Target, an anti-anti-sigma factor from Azoarcus: MSHPADTDQPDAEDRLRVALTGDVDIYAAETLKAQLLDQLLRTRVLELDLAEVSLIDTAGMQILVLLKRTAEREGRELRLSQHSATAAEAIQFLGLGPFFGDPLPIQPQWT

Starting nanobody, numbered sequentially rather than by an antibody scheme: DVQLQASGGGSVQAGGSLRLSCVASQNMYEIMPPGWYRQVPGSQRERVALILFNITVFAGSVEGRFTISRDNAKNSIYLQMNNLKPEDSAVYYCRAFHGEDYWGQGTQVTVSS

Co-folded model of the target and the binder:
């Protein structure tokens, strides 16, 4: 029978959840890129909670694409979740749903 | 307003190559993000390639076989399609965004086995 020290258990440090808020855009791009890449490389799974995202422009989308590519190259996982309507719409608008591979919510009817 | 004119489609045997062109009526550096999409009858359009500033994104099924480029002096983007497969047969549309969503008229690509 192996000793308890031979058993690895999953812990919360192998999965990191980060909430993005407000505008994920060209003005936030350098700061978000540096922060999120650092966090991605420190965990096996990085989950980005997009519930409070109010805008994603081309620069913001570029950062998400770079994170996904980096995750795949480094053997890590990027997950996008809780998409605000605006975030889901931006991803669907560019046809990037299959690229990211995360479920997208049903778009609200009011638009 | 932006107008997009797609060309370069045609029929080719599997393993062959085609180069699609899309000419815009305005400077391509003001049109973000430009790209190529394709549609098979009965299916939704799918993204084939995008240019996001200095990076490109491809559909997984075409990665390594297709390349996308932009020539701002000619207001054009290009899709070089190598090692074509029958499943690449579709109408190919260029698309760009400049305040509004603009689509080219499409060019048919047919790949026979």
């Amino acid at each position: 029978m192996s000793h308890p020290a031979d058993t690895d258990q999953p812990d919360a440090e192998d999965r990191l959840r980060v909430a993005l808020t407000g505008d994920v855009d060209i003005y936030a791009a350098e700061t978000l890129k540096a922060q999120l890449l650092d966090q991605l490389l420190r965990t096996r799974v990085l989950e980005l909670d997009l519930a409070e995202v109010s805008l994603i422009d081309t620069a913001g989308m570029q950062i998400l694409v770079l994170l996904k590519r980096t995750a795949e190259r480094e053997g890590r996982e990027l997950r996008l979740s809780q998409h605000s309507a605006t975030a889901a719409e931006a991803i669907q608008f560019l046809g990037l749903g299959p690229f990211f591979g995360d479920p997208l919510p049903i778009q609200p009817q009011w638009t | 307003d932006v107008q997009l004119q797609a060309s370069g489609g045609g029929s080719v045997q599997a393993g062959g190559s085609l180069r699609l062109s899309c000419v815009a009526s305005q400077n391509m550096y003001e049109i973000m993000p430009p790209g190529w999409y394709r549609q098979v009858p009965g299916s939704q359009r799918e993204r084939v390639a995008l240019i996001l500033f200095n990076i490109t994104v491809f559909a997984g099924s075409v990665e390594g076989r297709f390349t996308i480029s932009r020539d701002n002096a000619k207001n054009s983007i290009y899709l070089q399609m190598n090692n074509l497969k029958p499943e690449d047969s579709a109408v190919y549309y260029c698309r760009a965004f400049h305040g509004e969503d603009y689509w080219g008229q499409g060019t048919q690509v047919t790949v026979s086995s």

The site is largely helical. CDR2 lies along the target's Thr58 to Arg69, while CDR1, CDR3 and the framework meet a hydrophobic patch around its Phe93, Leu94 and Leu96. All structures and changes in binding here are computed, not measured. Each variant is built on the template, meaning the best design so far, and compared with it.

## Variant 1: L50F

Leu50 in CDR2 packs against the target's Leu96. With L50F, predicted binding appears diminished. The ring keeps that contact and reaches the target's Phe99, but the nanobody shifts, and its Tyr37 and Arg47 lose their hydrogen bonds to the target backbone. The extra bulk probably doesn't fit.

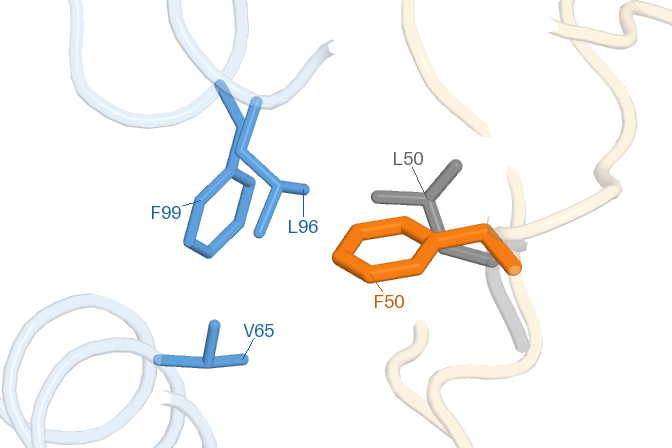
L50F near target Val65, Leu96 and Phe99, with the old side chain gray, the new one orange and target residues blue. Here and below, any dashes link polar atoms that lie close in one sampled model; some don't hold up in repeat predictions, and the text doesn't count them.

## Variant 2: L50M

The same Leu50, resting on target Leu96, becomes methionine. The L50M form is predicted to perform far worse than the template, and no reliable binding pose emerges. Since both replacements are hydrophobic, leucine's compact, branched shape seems to matter.

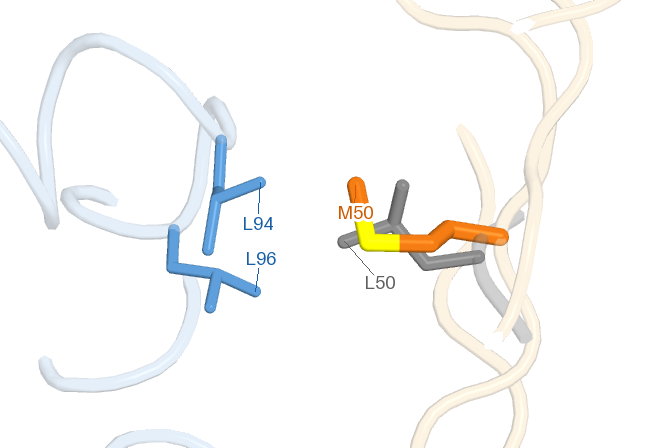
L50M beside target Leu94 and Leu96.

## Variant 3: I31R+T56E

Ile31 in CDR1 has no steady target contact, and Thr56 in CDR2 hydrogen-bonds through its backbone to target Arg69. The computed verdict is improved binding, so this becomes the template.

Arg31's backbone now hydrogen-bonds to target Thr58, and the neighboring Met32 and Pro33 gain packing, though Tyr37 loses its hydrogen bond. Glu56 keeps the bond to Arg69. CDR1 may be better seated, and an acid may suit that arginine, but neither swap is isolated.

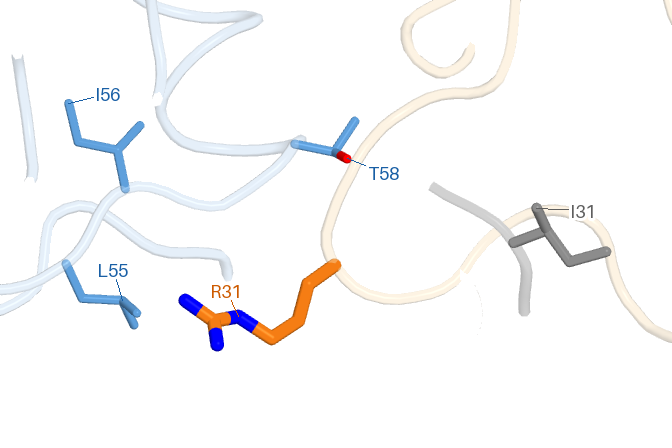
I31R near target Leu55, Ile56 and Thr58.

## Variant 4: R31L+F53L

Arg31 bonds to target Thr58, while Phe53 in CDR2 covers target Thr58, Ala59 and Gln62. Predicted affinity turns out lower. Leu53 keeps the same partners, but Leu31 has none, and the packing just gained by Met32 and Pro33 disappears. That suggests CDR1 is the trouble, without clearing F53L.

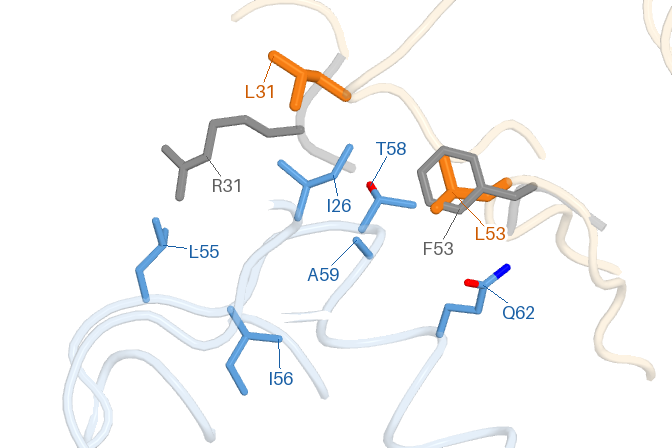
R31L+F53L with target Thr58, Ala59, Gln62 and nearby residues.

## Variant 5: L52E

Leu52 in CDR2 packs on the target's Thr58, Met61 and Gln62, with a backbone hydrogen bond to the last. Relative to the template, L52E is expected to bind far worse. It has no dependable pose, plausibly because burying a carboxylate against this helix costs too much.

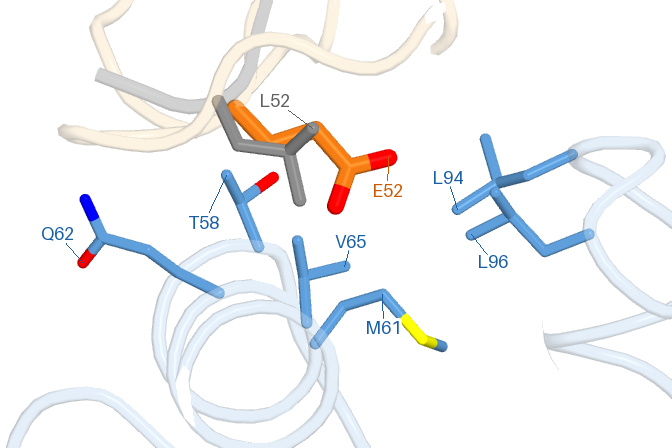
L52E, overlaid on the template's pose, among target Thr58, Met61, Gln62 and Val65.

## Variant 6: R95L

Arg95 in CDR3 packs on target Phe93 and hydrogen-bonds to its backbone. The modelled interface for R95L is much poorer than the template's. Leucine keeps the packing but cannot donate that bond, and Arg31 also lets go of target Thr58. The arginine looks like a polar anchor.

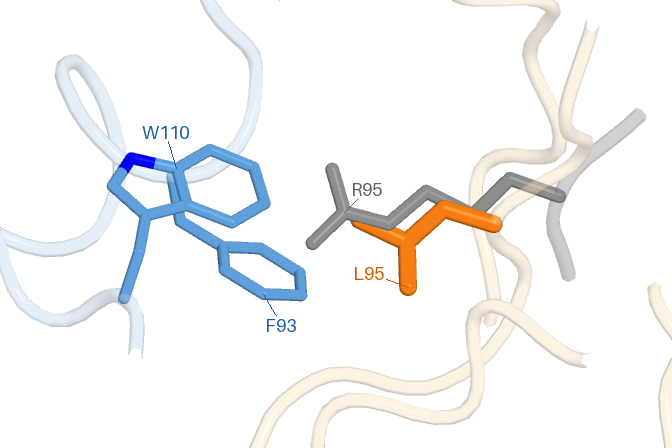
R95L with target Phe93 and Trp110.

## Variant 7: D101F

Asp101 in CDR3 lies against target Phe93. In the presence of D101F, modelled binding appears enhanced, and the swap joins the template. Phe101 packs on target Leu94, as does the binder's Tyr37, which regains its hydrogen bond to that residue's backbone. An aromatic ring presumably suits this greasy patch better than a charge.

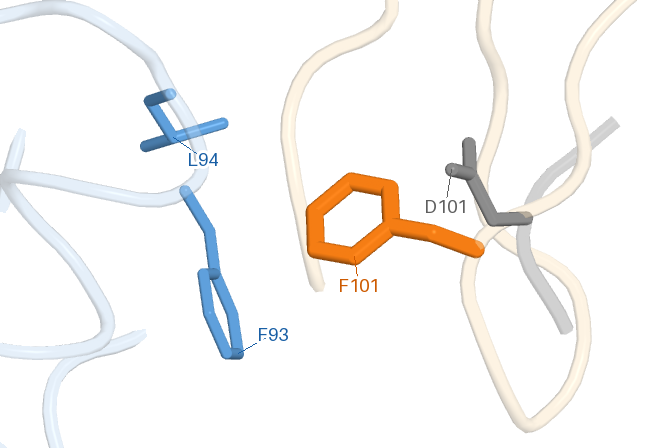
D101F next to target Phe93 and Leu94.

## Variant 8: F53I

Phe53 now rests on the target's Thr58 and Ala59. The F53I form is predicted to outperform the template and replaces it. Ile53 keeps both contacts, and backbone hydrogen bonds to target Gln62 form from binder positions 53 and 54, while Leu52's is lost. The smaller, β-branched side chain may help CDR2 settle against the helix.

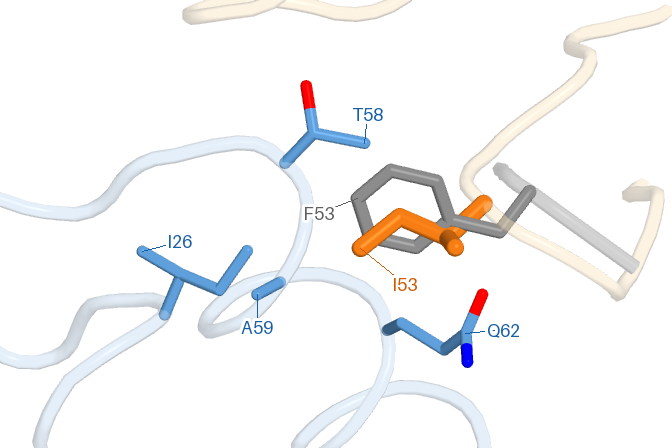
F53I with target Ile26, Thr58, Ala59 and Gln62.

## Variant 9: N54D+F97W

Asn54 in CDR2 hydrogen-bonds to target Gln62, and Phe97 in CDR3 has no steady partner. The computed verdict is essentially unchanged binding, so neither swap is kept. Asp54 preserves the bonds, as a similarly shaped acceptor might, and Trp97 finds nothing to hold.

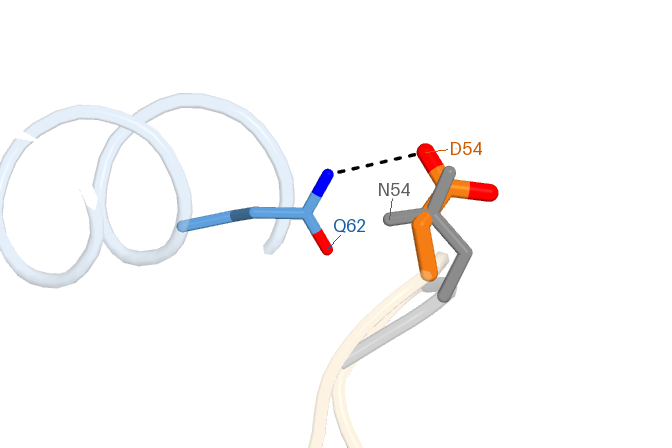
N54D facing target Gln62.

## Variant 10: G99R

Gly99 in CDR3 makes no lasting target contact. Predicted affinity following G99R turns out about the same, and the template stands. Arg99 makes none either, so this position probably lies outside the interface.

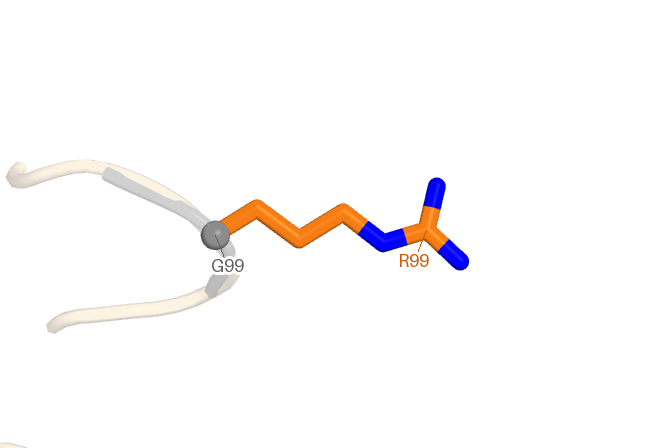
G99R, with no target residue close enough to draw.

## Variant 11: L52A+R95K

Leu52 packs on target Thr58, Gln62 and Val65, and Arg95 bonds to the backbone of target Phe93. The pair is expected to bind far worse than the template, with no trustworthy pose. Alanine would leave a gap, and lysine lacks arginine's reach and bonding geometry. Either could be responsible.

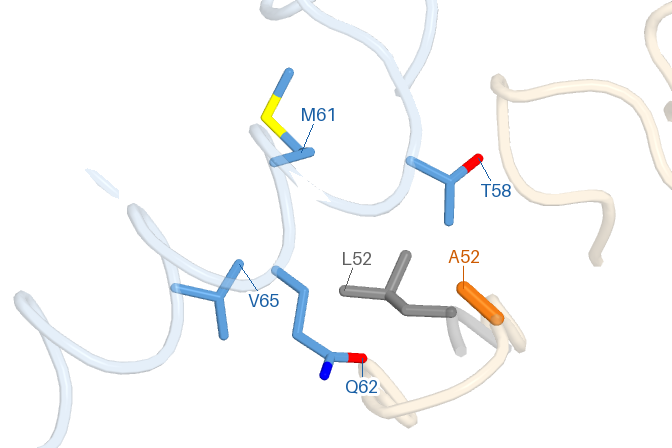
L52A, overlaid on the template's pose, near target Thr58, Met61, Gln62 and Val65.

## Variant 12: V57F

Val57 in CDR2 touches the target's Val65 and Phe99. The modelled interface for V57F is worse than the template's. The ring trades Val65 for target Leu96, while the binder's Arg47 comes off Leu96 and its Tyr37 off Leu94. As at position 50, bulk seems to disturb the framework's grip.

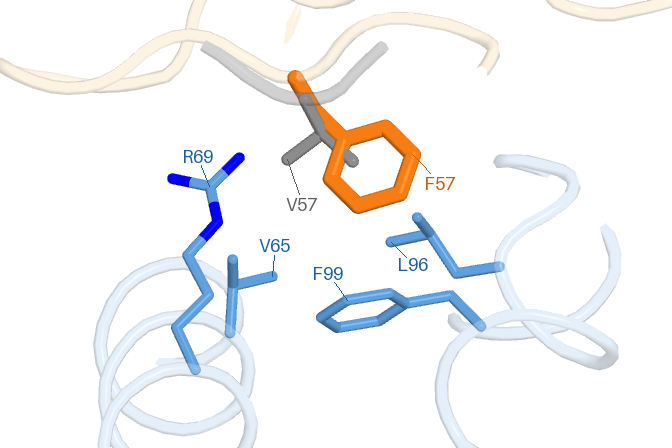
V57F among target Val65, Arg69, Leu96 and Phe99.

## Variant 13: E30G+E56K

Glu30 in CDR1 and Glu56 in CDR2 make backbone hydrogen bonds to target Thr58 and Arg69, respectively. With both swaps, predicted binding appears greatly diminished. The pose moves, Gly30 loses contact, and Lys56 bonds to the backbone of target Ala19 instead. Repulsion from Arg69 or a floppier CDR1 could each explain it.

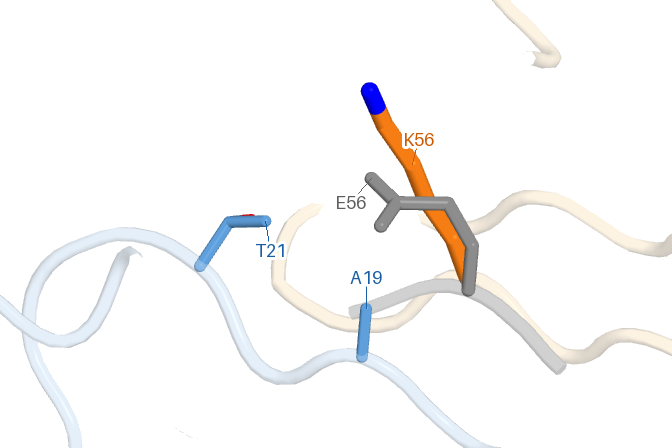
E56K near target Ala19 and Thr21.

## Variant 14: E30H

Glu30, backbone-bonded to target Thr58, now changes alone. The E30H form is predicted to perform on a par with the template and isn't carried forward. His30 has no steady contact, so neither that bond nor the acid seems essential.

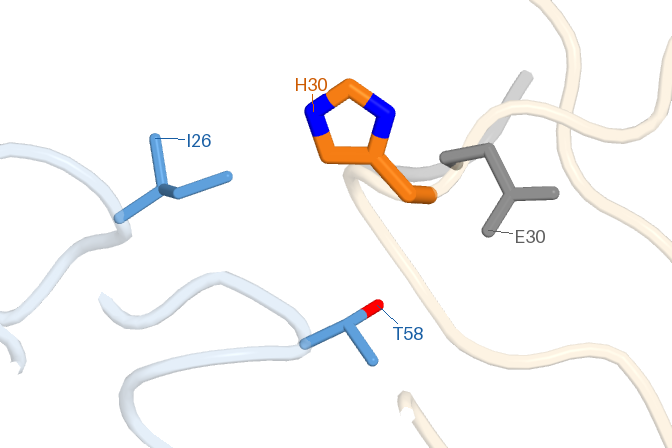
E30H near target Ile26 and Thr58.

## Variant 15: I55L

Ile55 in CDR2 packs on target Gln62 and Val65. The computed verdict is little change in binding, and the template stays. Leu55 exchanges Val65 for target Leu66 and adds a backbone bond to Gln62, apparently an even trade.

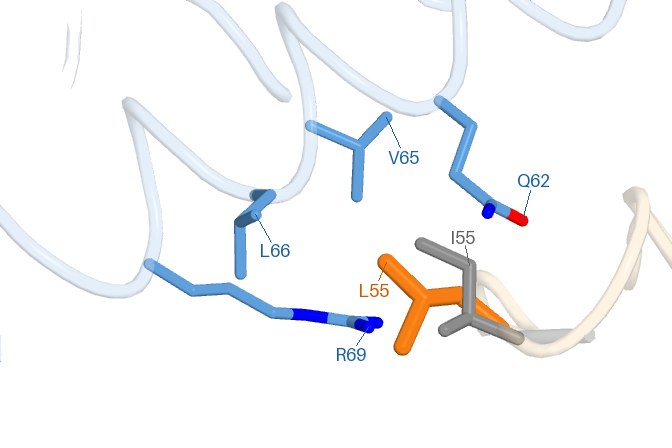
I55L along target Gln62, Val65, Leu66 and Arg69.

## Variant 16: R31L+N54D

Arg31 hydrogen-bonds to target Thr58, and Asn54 to target Gln62. Predicted affinity turns out much lower. Asp54 keeps its bonds, while Leu31 again loses contact. Since N54D was tolerated in variant 9, R31L is the likelier cause. The lost bonds involve the binder's backbone, so arginine may act through loop shape.

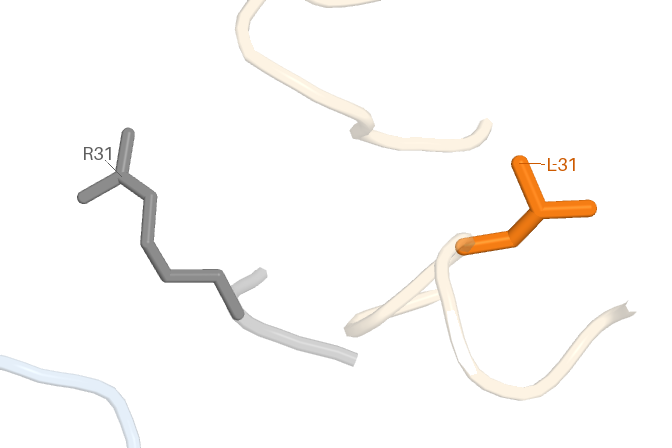
R31L, with no target residue near enough to draw.

## Variant 17: P33A

Pro33 in CDR1 packs on the target's Thr58 and Leu94. Relative to the template, P33A is expected to bind far worse. Alanine only grazes them, and binder residues 30 to 32 each lose a backbone bond to Thr58. Proline probably both fills the space and braces the loop.

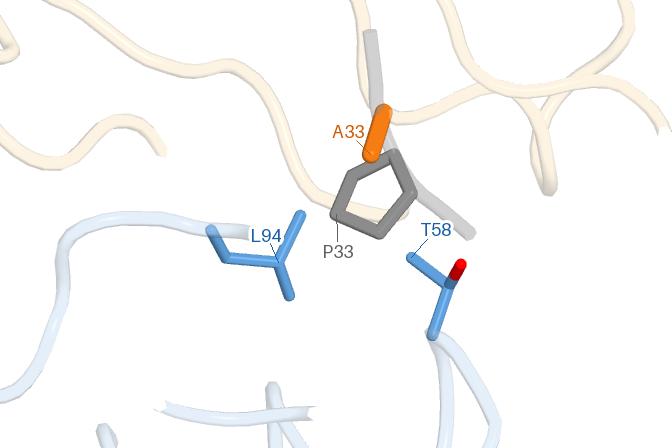
P33A beside target Thr58 and Leu94.

## What this target wants

The best design is variant 8, carrying I31R+T56E+F53I+D101F, with a confidently modelled interface and predicted binding far better than at the start.

Final sequence: DVQLQASGGGSVQAGGSLRLSCVASQNMYERMPPGWYRQVPGSQRERVALILINIEVFAGSVEGRFTISRDNAKNSIYLQMNNLKPEDSAVYYCRAFHGEFYWGQGTQVTVSS

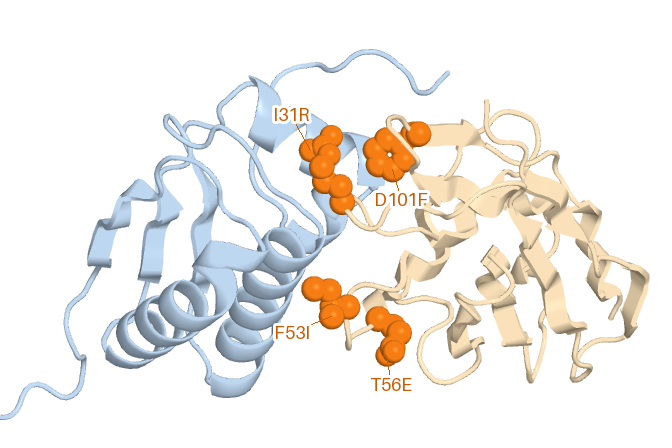
The final complex, with the target pale blue, the binder pale orange and side chains that differ from the start as orange spheres.

The predictions favor snug aliphatic side chains in CDR2: Leu52 and Ile53 on the target's Thr58 to Val65 stretch, isoleucine or leucine at 55, and Leu50 and Val57 toward target Leu96 and Phe99. On the target's Phe93 and Leu94 they favor an aromatic at binder position 101.

The binder's Tyr37, Arg47 and Arg95 hydrogen-bond to the target backbone from Phe93 to Gly95, and its Asn54 to target Gln62. Arg31 and Pro33 appear to hold CDR1 against target Thr58. Glu56 is a reasonable neighbor for target Arg69, though never tested alone.

The predictions disfavor aromatics at binder positions 50 and 57, methionine at 50, an acid at 52, and replacing Arg95, Pro33 or probably Arg31. Positions 97 and 99 make no steady contact, and larger side chains there bring no predicted gain.